The target is a MarR family winged helix-turn-helix transcriptional regulator from Pseudomonadota.

Target sequence: MKIIKAPAVDKEVISEMGDTCVLMRARLISRVITAIHDEELAALGIGSAQFALLVVIYQIEPVTRAEIGRYNHQDRSTLTRNMRLLLEQGWIEEIRNPGSARGRPVLLTQAGKDLLYSAEPGWRAAQARARTLLGKQGVSAVMATAKRIMEPQPG

Starting minibinder: MTRVEFAREMFEYAERLRGAAGDTEREIEALRAAFEAFRDNPGDEELQKAFWRAHRAWKDKFRRLYEAQ

Folding the sequences together gives this model.
Amino acid sequence: MKIIKAPAVDKEVISEMGDTCVLMRARLISRVITAIHDEELAALGIGSAQFALLVVIYQIEPVTRAEIGRYNHQDRSTLTRNMRLLLEQGWIEEIRNPGSARGRPVLLTQAGKDLLYSAEPGWRAAQARARTLLGKQGVSAVMATAKRIMEPQPG
Amino acid sequence: MTRVEFAREMFEYAERLRGAAGDTEREIEALRAAFEAFRDNPGDEELQKAFWRAHRAWKDKFRRLYEAQ
Repeated sequence: MKIIKAPAVDKEVISEMGDTCVLMRARLISRVITAIHDEELAALGIGSAQFALLVVIYQIEPVTRAEIGRYNHQDRSTLTRNMRLLLEQGWIEEIRNPGSARGRPVLLTQAGKDLLYSAEPGWRAAQARARTLLGKQGVSAVMATAKRIMEPQPG
Repeated sequence: MTRVEFAREMFEYAERLRGAAGDTEREIEALRAAFEAFRDNPGDEELQKAFWRAHRAWKDKFRRLYEAQ
């Protein structure tokens, strides 16, 4: 499409940006799915970001902040704040006898595991709502895309 | 980071925790073998899965010993 030099031509480009931007769509999807999970998990006093971080830690514990950041594509300052909150809540702890480990590895406490177990009904409800929203094709696309992002590019 | 590079980090971390909660030698050696097989065949999805199964087995042993202290 040719852009006209007059000021009115800029509205067609801006409409195209709004209509086609994958960044805007990805952020919208993330916000809506997050809100669904926040709603279903509210009774437990845990937000979706904290819940997801606990699950990641459980999967790869014992683990340091740096390793979580590499695994999850998260920056240091955001992880430091989130992990501090999990530590303050007593849901994770630094291991007592780290041996020669560096970076203060963490693992879930029993309270953190109990919280995740208690979250199962809310998590299942949130998943059902999110999957209905996305539809079968949407779920497949999200899962396949996330898999590509989690597998580093060759070379 | 590649999948192999991340697996190396996780295996090396398990090694650094040797003795921290008790005897995990068998699990660490199984993890080493699984890592080396995956490292040597980085495109093999079954070897990647085997590594993560070995890591889960080591983690479960580590947690049992850690929680028993």

All structures and outcomes below were computed with a structural model and remain unverified by experiment.

The first variant changed the binder's arginine 16 to lysine, arginine 63 to tryptophan and tyrosine 66 to tryptophan. On the target, Arg16 had hydrogen-bonded to Ser100, Arg63 had paired with Glu61, and Tyr66 had hydrogen-bonded to Glu93 and Arg96. Per the model, the trio probably impaired recognition. No reliable pose emerged to show why, and the starting design remained the template.

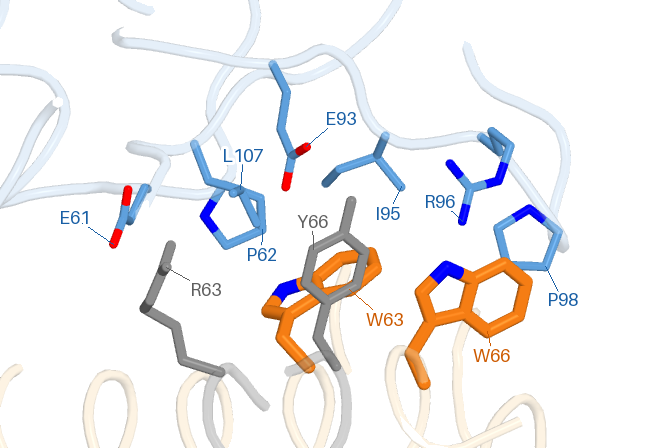
Tyrosine 66 and arginine 63 to tryptophan near target Glu61, Glu93 and Arg96, with old side chains gray, new ones orange and target residues blue. These views use one predicted model apiece and draw its polar contacts as dashes; the text counts only contacts that most of the models share.

Next came arginine 16 to phenylalanine, glutamate 45 to aspartate and arginine 63 to tyrosine. Both arginines had made polar contacts, while Glu45 sat near the target's like-charged Glu151. Predicted binding was down against the template. The model could not place this variant with confidence either, and it was dropped.

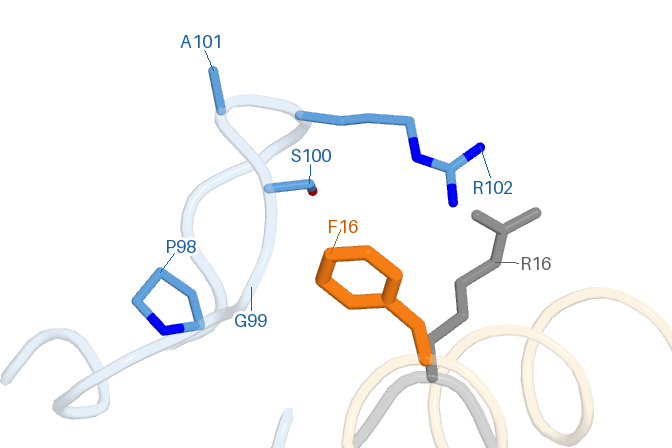
Arginine 16 to phenylalanine beside target Pro98 through Arg102.

Tyrosine 13 to valine removed a helix 1 ring that lay against target Thr64, Glu67, Ala101 and Pro105 and hydrogen-bonded to the Arg102 backbone. The change was predicted to help binding and became the template. Valine only grazed the target, but binder Met10 now reached Val63 and binder Phe62 reached Ile95. Perhaps the ring had kept its neighbors from settling in.

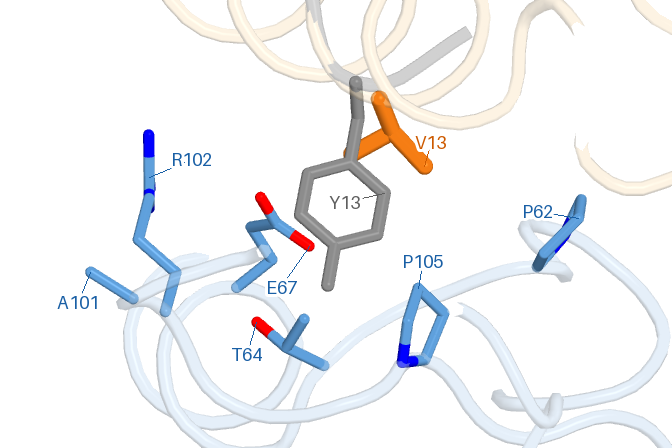
Tyrosine 13 to valine among target Pro62, Glu67 and Pro105.

Methionine 10 to arginine was paired with valine 13 to methionine. Met10 had rested on target Ile60 and Val63, and Val13 had brushed Pro62, Glu67 and Pro105. Modelled binding rose sharply, and both were carried forward. Arg10 formed a salt bridge with target Glu67 and hydrogen-bonded to the Ile60 and Pro62 backbone, while Met13 nestled against Pro62 and Pro105. Either a well-anchored charge or a flexible nonpolar filler could have driven the gain.

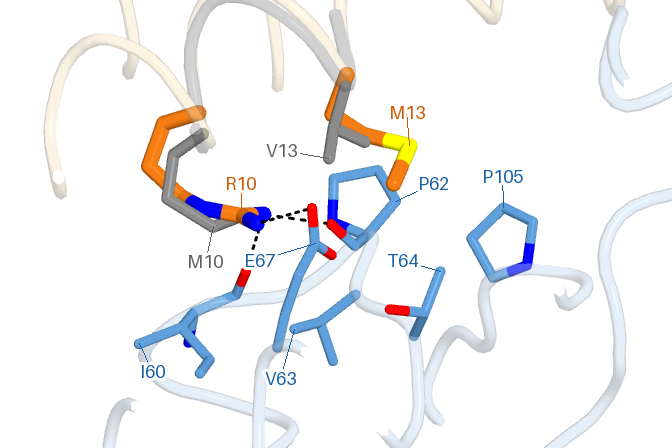
Methionine 10 to arginine and valine 13 to methionine near target Ile60, Pro62, Glu67 and Pro105.

Histidine 55 to phenylalanine altered a helix 3 residue that only skimmed target Glu61. This was expected to leave the complex about as strong, so the template stood. Phenylalanine merely brushed Glu61 and Pro62, probably burying too little surface to matter.

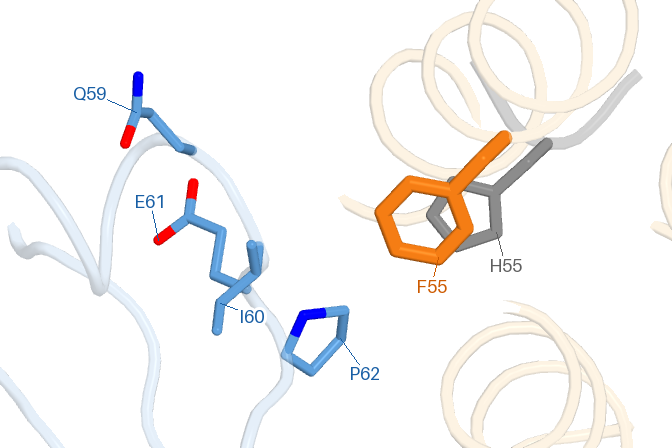
Histidine 55 to phenylalanine near target Glu61 and Pro62.

Arginine 3 to valine came with arginine 16 to tyrosine. Arg3 had leaned on target Pro152, and Arg16 had hydrogen-bonded to the backbone of Pro98, Arg102 and Gly103. The model's call was flat binding, and neither was kept. Val3 still touched Pro152, and Tyr16 hydrogen-bonded to Asn97 and Ser100, apparently trading one set of loop contacts for another.

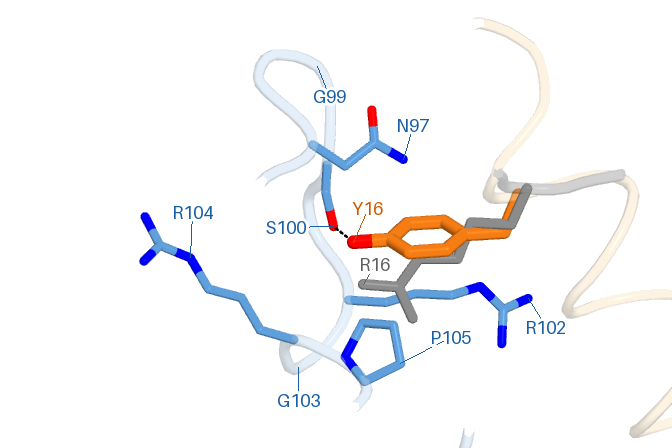
Arginine 16 to tyrosine beside target Asn97, Ser100 and Pro105.

Another variant combined phenylalanine 6 to valine, alanine 20 to serine and histidine 55 to phenylalanine. Phe6 had covered target Ile60 and Tyr71, Ala20 had grazed Ile95 through Asn97, and His55 had skimmed Glu61. According to the model, these probably enhanced recognition, and this became the template. Val6 kept Tyr71, Ser20 stayed peripheral, and binder Phe55 and Arg10 now both lay against target Ile60. Since Phe55 alone had been neutral, shrinking residue 6 may have made room for it, though no substitution can be credited individually.

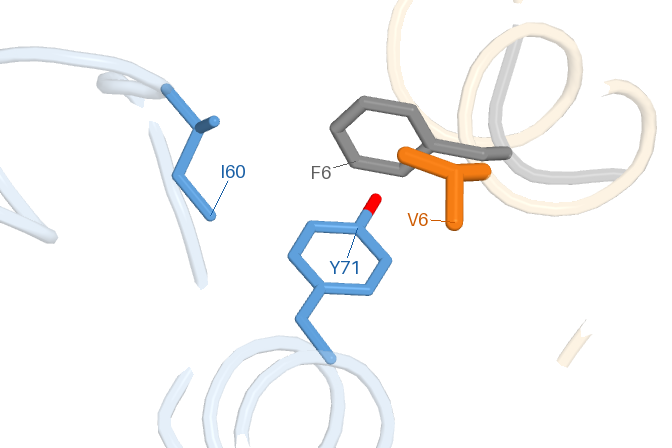
Phenylalanine 6 to valine near target Ile60 and Tyr71.

Glutamate 9 to glutamine and leucine 17 to phenylalanine followed. Glu9 had paired with target Arg70 while sitting near Glu67, and Leu17 had touched Pro62, Ile95, Pro98 and Ala101. Computed binding fell below the template's, and the pair was discarded. Gln9 lost the salt bridge, Phe17 exchanged Ala101 for Pro105, and binder Arg16 let go of target Ser100. The missing charge or the extra bulk could have been responsible.

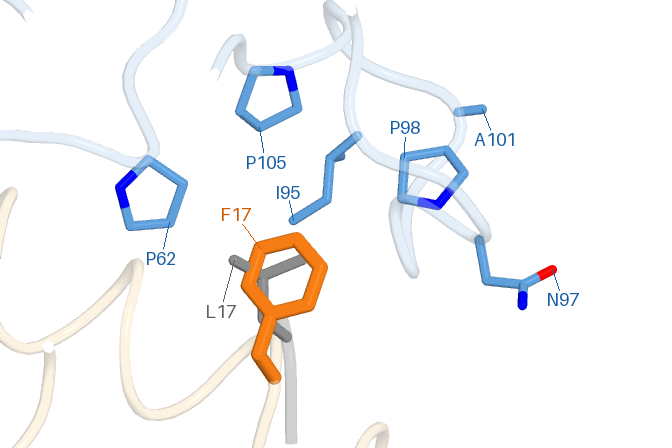
Leucine 17 to phenylalanine among target Pro62, Ile95, Pro98 and Pro105.

Lysine 59 to arginine was tried with arginine 63 to alanine. Both original residues had formed salt bridges with target Glu61, with Lys59 also hydrogen-bonding to the Tyr58 backbone and Arg63 to that of Leu108. The change was predicted to be neutral and was not adopted. Arg59 retained the Tyr58 bond and lay against Glu61, while Ala63 made no lasting contact. Arg63 had been close to the target's positive Lys113, so relieving that repulsion may have offset the losses.

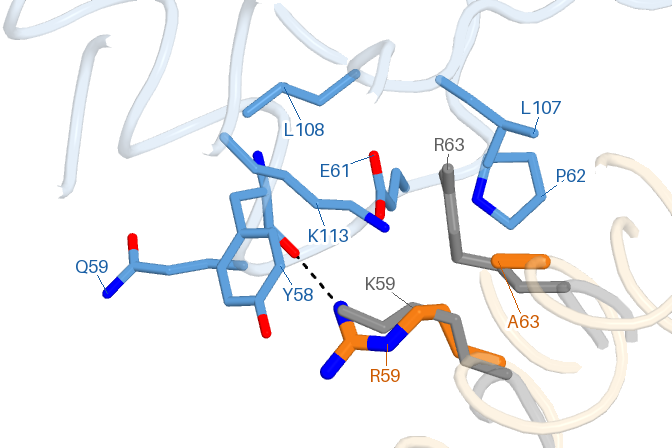
Lysine 59 to arginine and arginine 63 to alanine near target Tyr58, Glu61, Leu108 and Lys113.

Lysine 59 to valine changed only the residue that spanned target Tyr58 and Glu61. Predicted binding dropped steeply, so the template kept lysine. Valine scarcely reached Glu61 and Pro62, and binder Arg10 lost its packing on target Ile60 and Val63. The site seemed to need a long, positive hydrogen-bond donor.

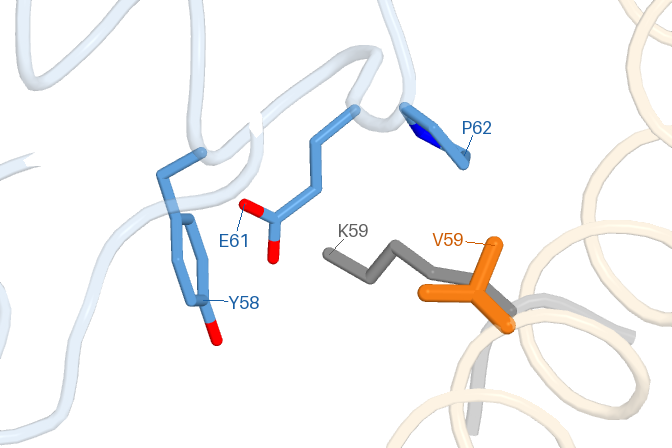
Lysine 59 to valine near target Tyr58, Glu61 and Pro62.

Tyrosine 66 to threonine replaced a residue that hydrogen-bonded to target Glu93 and Arg96 and lay across Ile95 and Leu107. This was expected to weaken the complex greatly and was set aside. Threonine held no stable contact, presumably because it was too short to reach the target's strands.

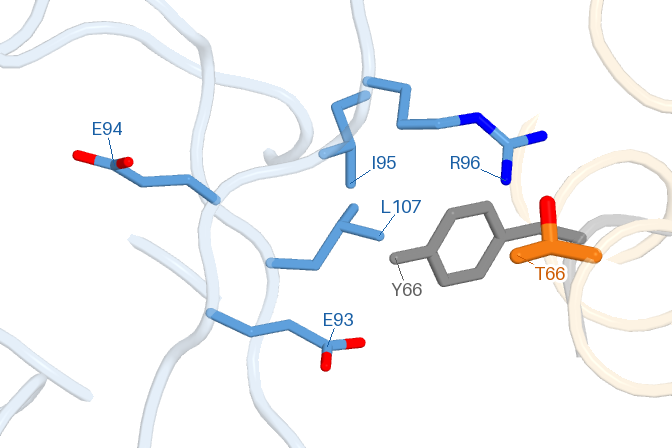
Tyrosine 66 to threonine opposite target Glu93, Ile95, Arg96 and Leu107.

Methionine 13 to tyrosine, serine 20 to tyrosine and phenylalanine 55 to histidine went in together. The old residues had touched, respectively, target Pro62 and Pro105, the edge of Asn97 through Gly99, and Ile60. The model's verdict was much weaker binding, and the template stayed. No dependable pose was found, although crowding at position 13 would fit the earlier valine result.

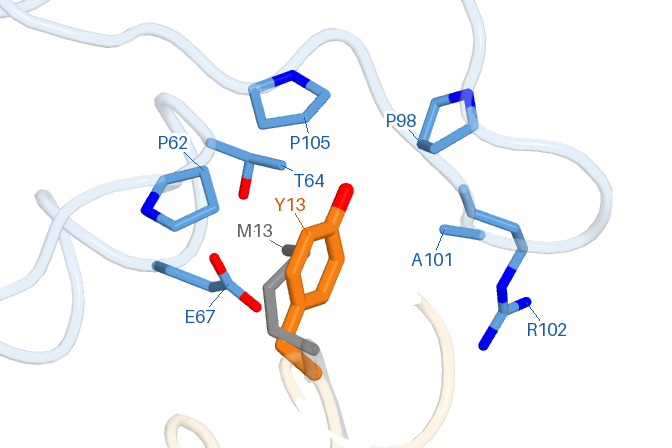
Methionine 13 to tyrosine among target Pro62, Thr64, Glu67 and Pro105.

Methionine 13 to phenylalanine accompanied tyrosine 66 to phenylalanine. Met13 had sat against target Pro62 and Pro105, and Tyr66 had bonded to Glu93 and Arg96. Per the model, recognition probably suffered severely, and the pair was dropped. Without a trustworthy pose, the effect of a ring at 13 could not be separated from that of the missing hydroxyl at 66.

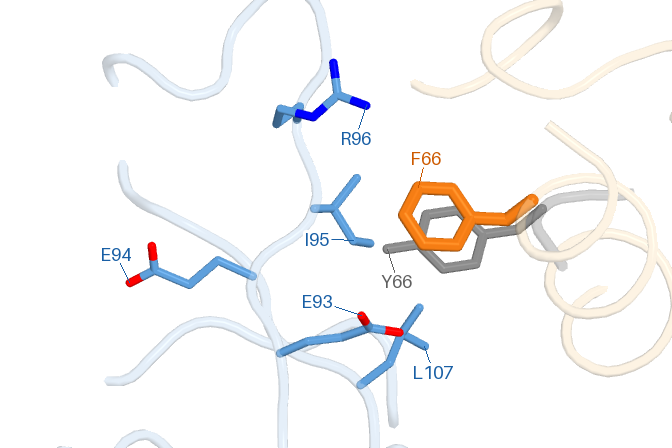
Tyrosine 66 to phenylalanine near target Glu93, Ile95 and Arg96.

Then came methionine 1 to asparagine, phenylalanine 55 to methionine and arginine 63 to tyrosine, at positions that had contacted target Arg70, Ile60 and Glu61, respectively. Modelled binding was far below the template's, and none was retained. Asn1 hydrogen-bonded to the Arg70 backbone, and Tyr63 bonded to Glu61 and Leu108 while touching Leu107 and Lys113. Met55 lost Ile60, which may have contributed, but the contacts did not explain so large a fall.

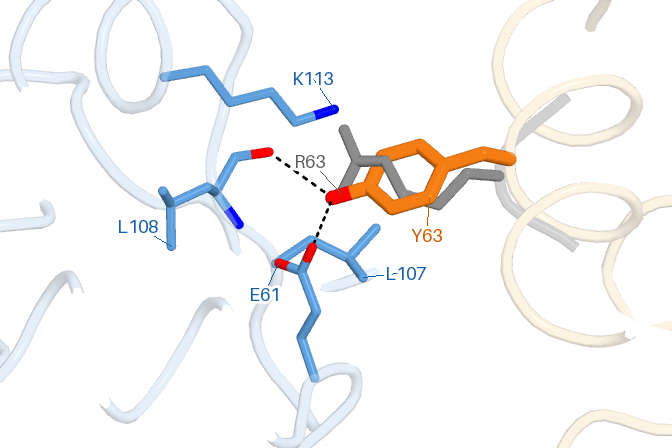
Arginine 63 to tyrosine among target Glu61, Leu107, Leu108 and Lys113.

Methionine 1 to phenylalanine, methionine 13 to isoleucine and glutamine 69 to glutamate formed the next variant. Met1 had rested on target Arg70 and Met13 on Pro62 and Pro105, while Gln69 had grazed Arg96 and Asn97. The change was predicted to hurt binding badly and was not kept. Phe1 and Ile13 preserved those contacts, and Glu69 gained a salt bridge with Arg96. However, binder Val6 lost target Tyr71 and binder Arg10 lost its packing on Ile60, suggesting that helix 1 had shifted.

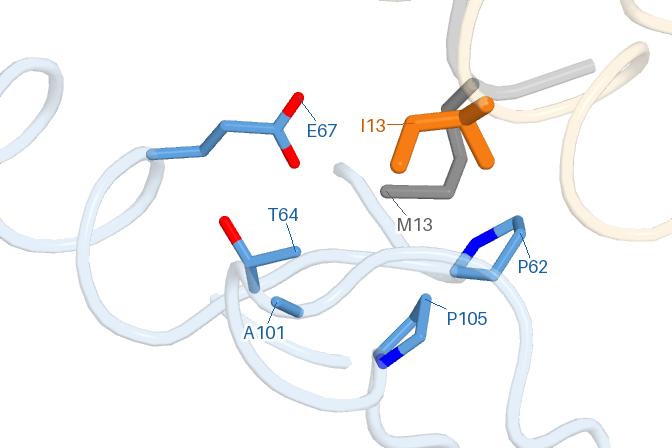
Methionine 13 to isoleucine near target Pro62 and Pro105.

Arginine 10 to tyrosine was combined with phenylalanine 55 to tryptophan and lysine 59 to threonine. Arg10 had bonded to target Ile60, Pro62 and Glu67, Phe55 had covered Ile60, and Lys59 had held Tyr58 and Glu61. Computed binding plunged, leaving the template in place. Tyr10 touched only Pro154, Trp55 met Ile60 and Pro154, and Thr59 hardly reached the target. Losing both positive anchors was the likely cause.

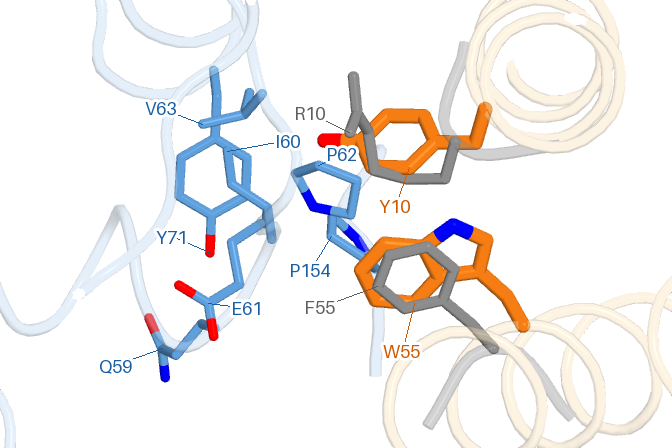
Arginine 10 to tyrosine and phenylalanine 55 to tryptophan near target Ile60, Pro62 and Pro154.

Arginine 10 to lysine kept the charge of the residue bridging target Glu67 and the Ile60 and Pro62 backbone. It was expected to weaken the complex, so arginine stayed. Lysine preserved those polar contacts but lost Val63, and binder Arg16 released target Ser100. Arginine's broad, flat tip probably filled the site better.

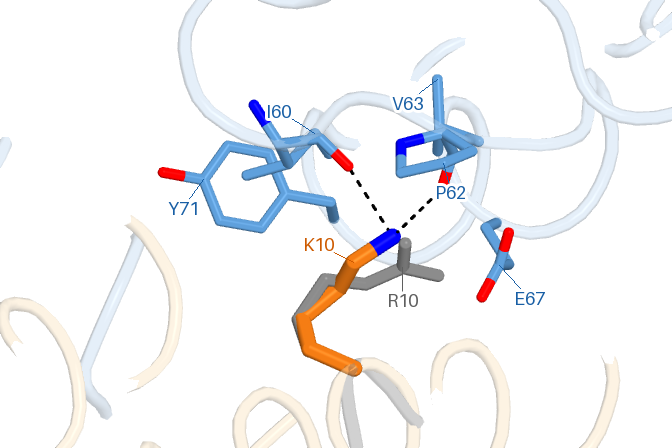
Arginine 10 to lysine among target Ile60, Pro62, Val63 and Glu67.

Tyrosine 66 to arginine swapped out the ring lying across target Glu93, Ile95, Arg96 and Leu107. The predicted call was weaker binding, and tyrosine was retained. Arginine formed a salt bridge with Glu93 and touched Ile95 but lost Arg96 and Leu107. Its reach plausibly recovered only part of what the ring and hydroxyl had supplied.

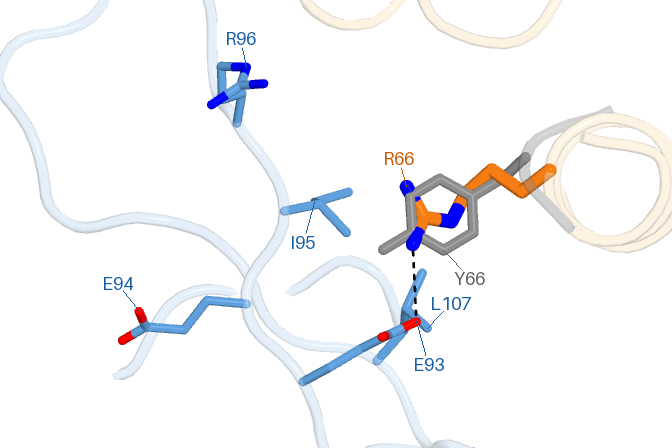
Tyrosine 66 to arginine near target Glu93, Ile95, Arg96 and Leu107.

The best design overall carried Val6, Arg10, Met13, Ser20 and Phe55. It had a confidently modelled interface and was predicted to bind far better than the start.

Final sequence: MTRVEVARERFEMAERLRGSAGDTEREIEALRAAFEAFRDNPGDEELQKAFWRAFRAWKDKFRRLYEAQ

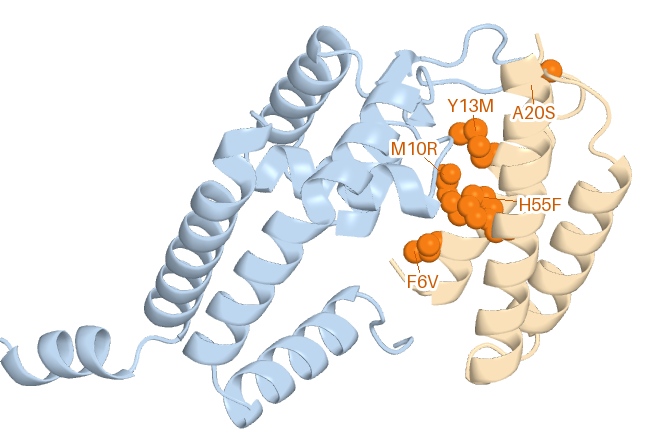
The final complex, with the target pale blue, the binder pale orange and side chains that differ from the start as orange spheres.

For this target, the predictions favor three anchors on the binder: arginine at 10 for target Glu67 and the Ile60 and Pro62 backbone, a long positive side chain at 59 for Tyr58 and Glu61, and tyrosine at 66 across Glu93, Ile95, Arg96 and Leu107. Around them, they favor nonpolar cover for target Ile60 and Pro62, with methionine at 13, leucine at 17, and phenylalanine at 55 alongside valine at 6, although these preferences rest mostly on combined substitutions. Binder positions 3, 16 and 63 tolerated change in some combinations. The predictions argue against aromatic rings at 13, short side chains at 59 or 66, and assuming that lysine can replace arginine at 10.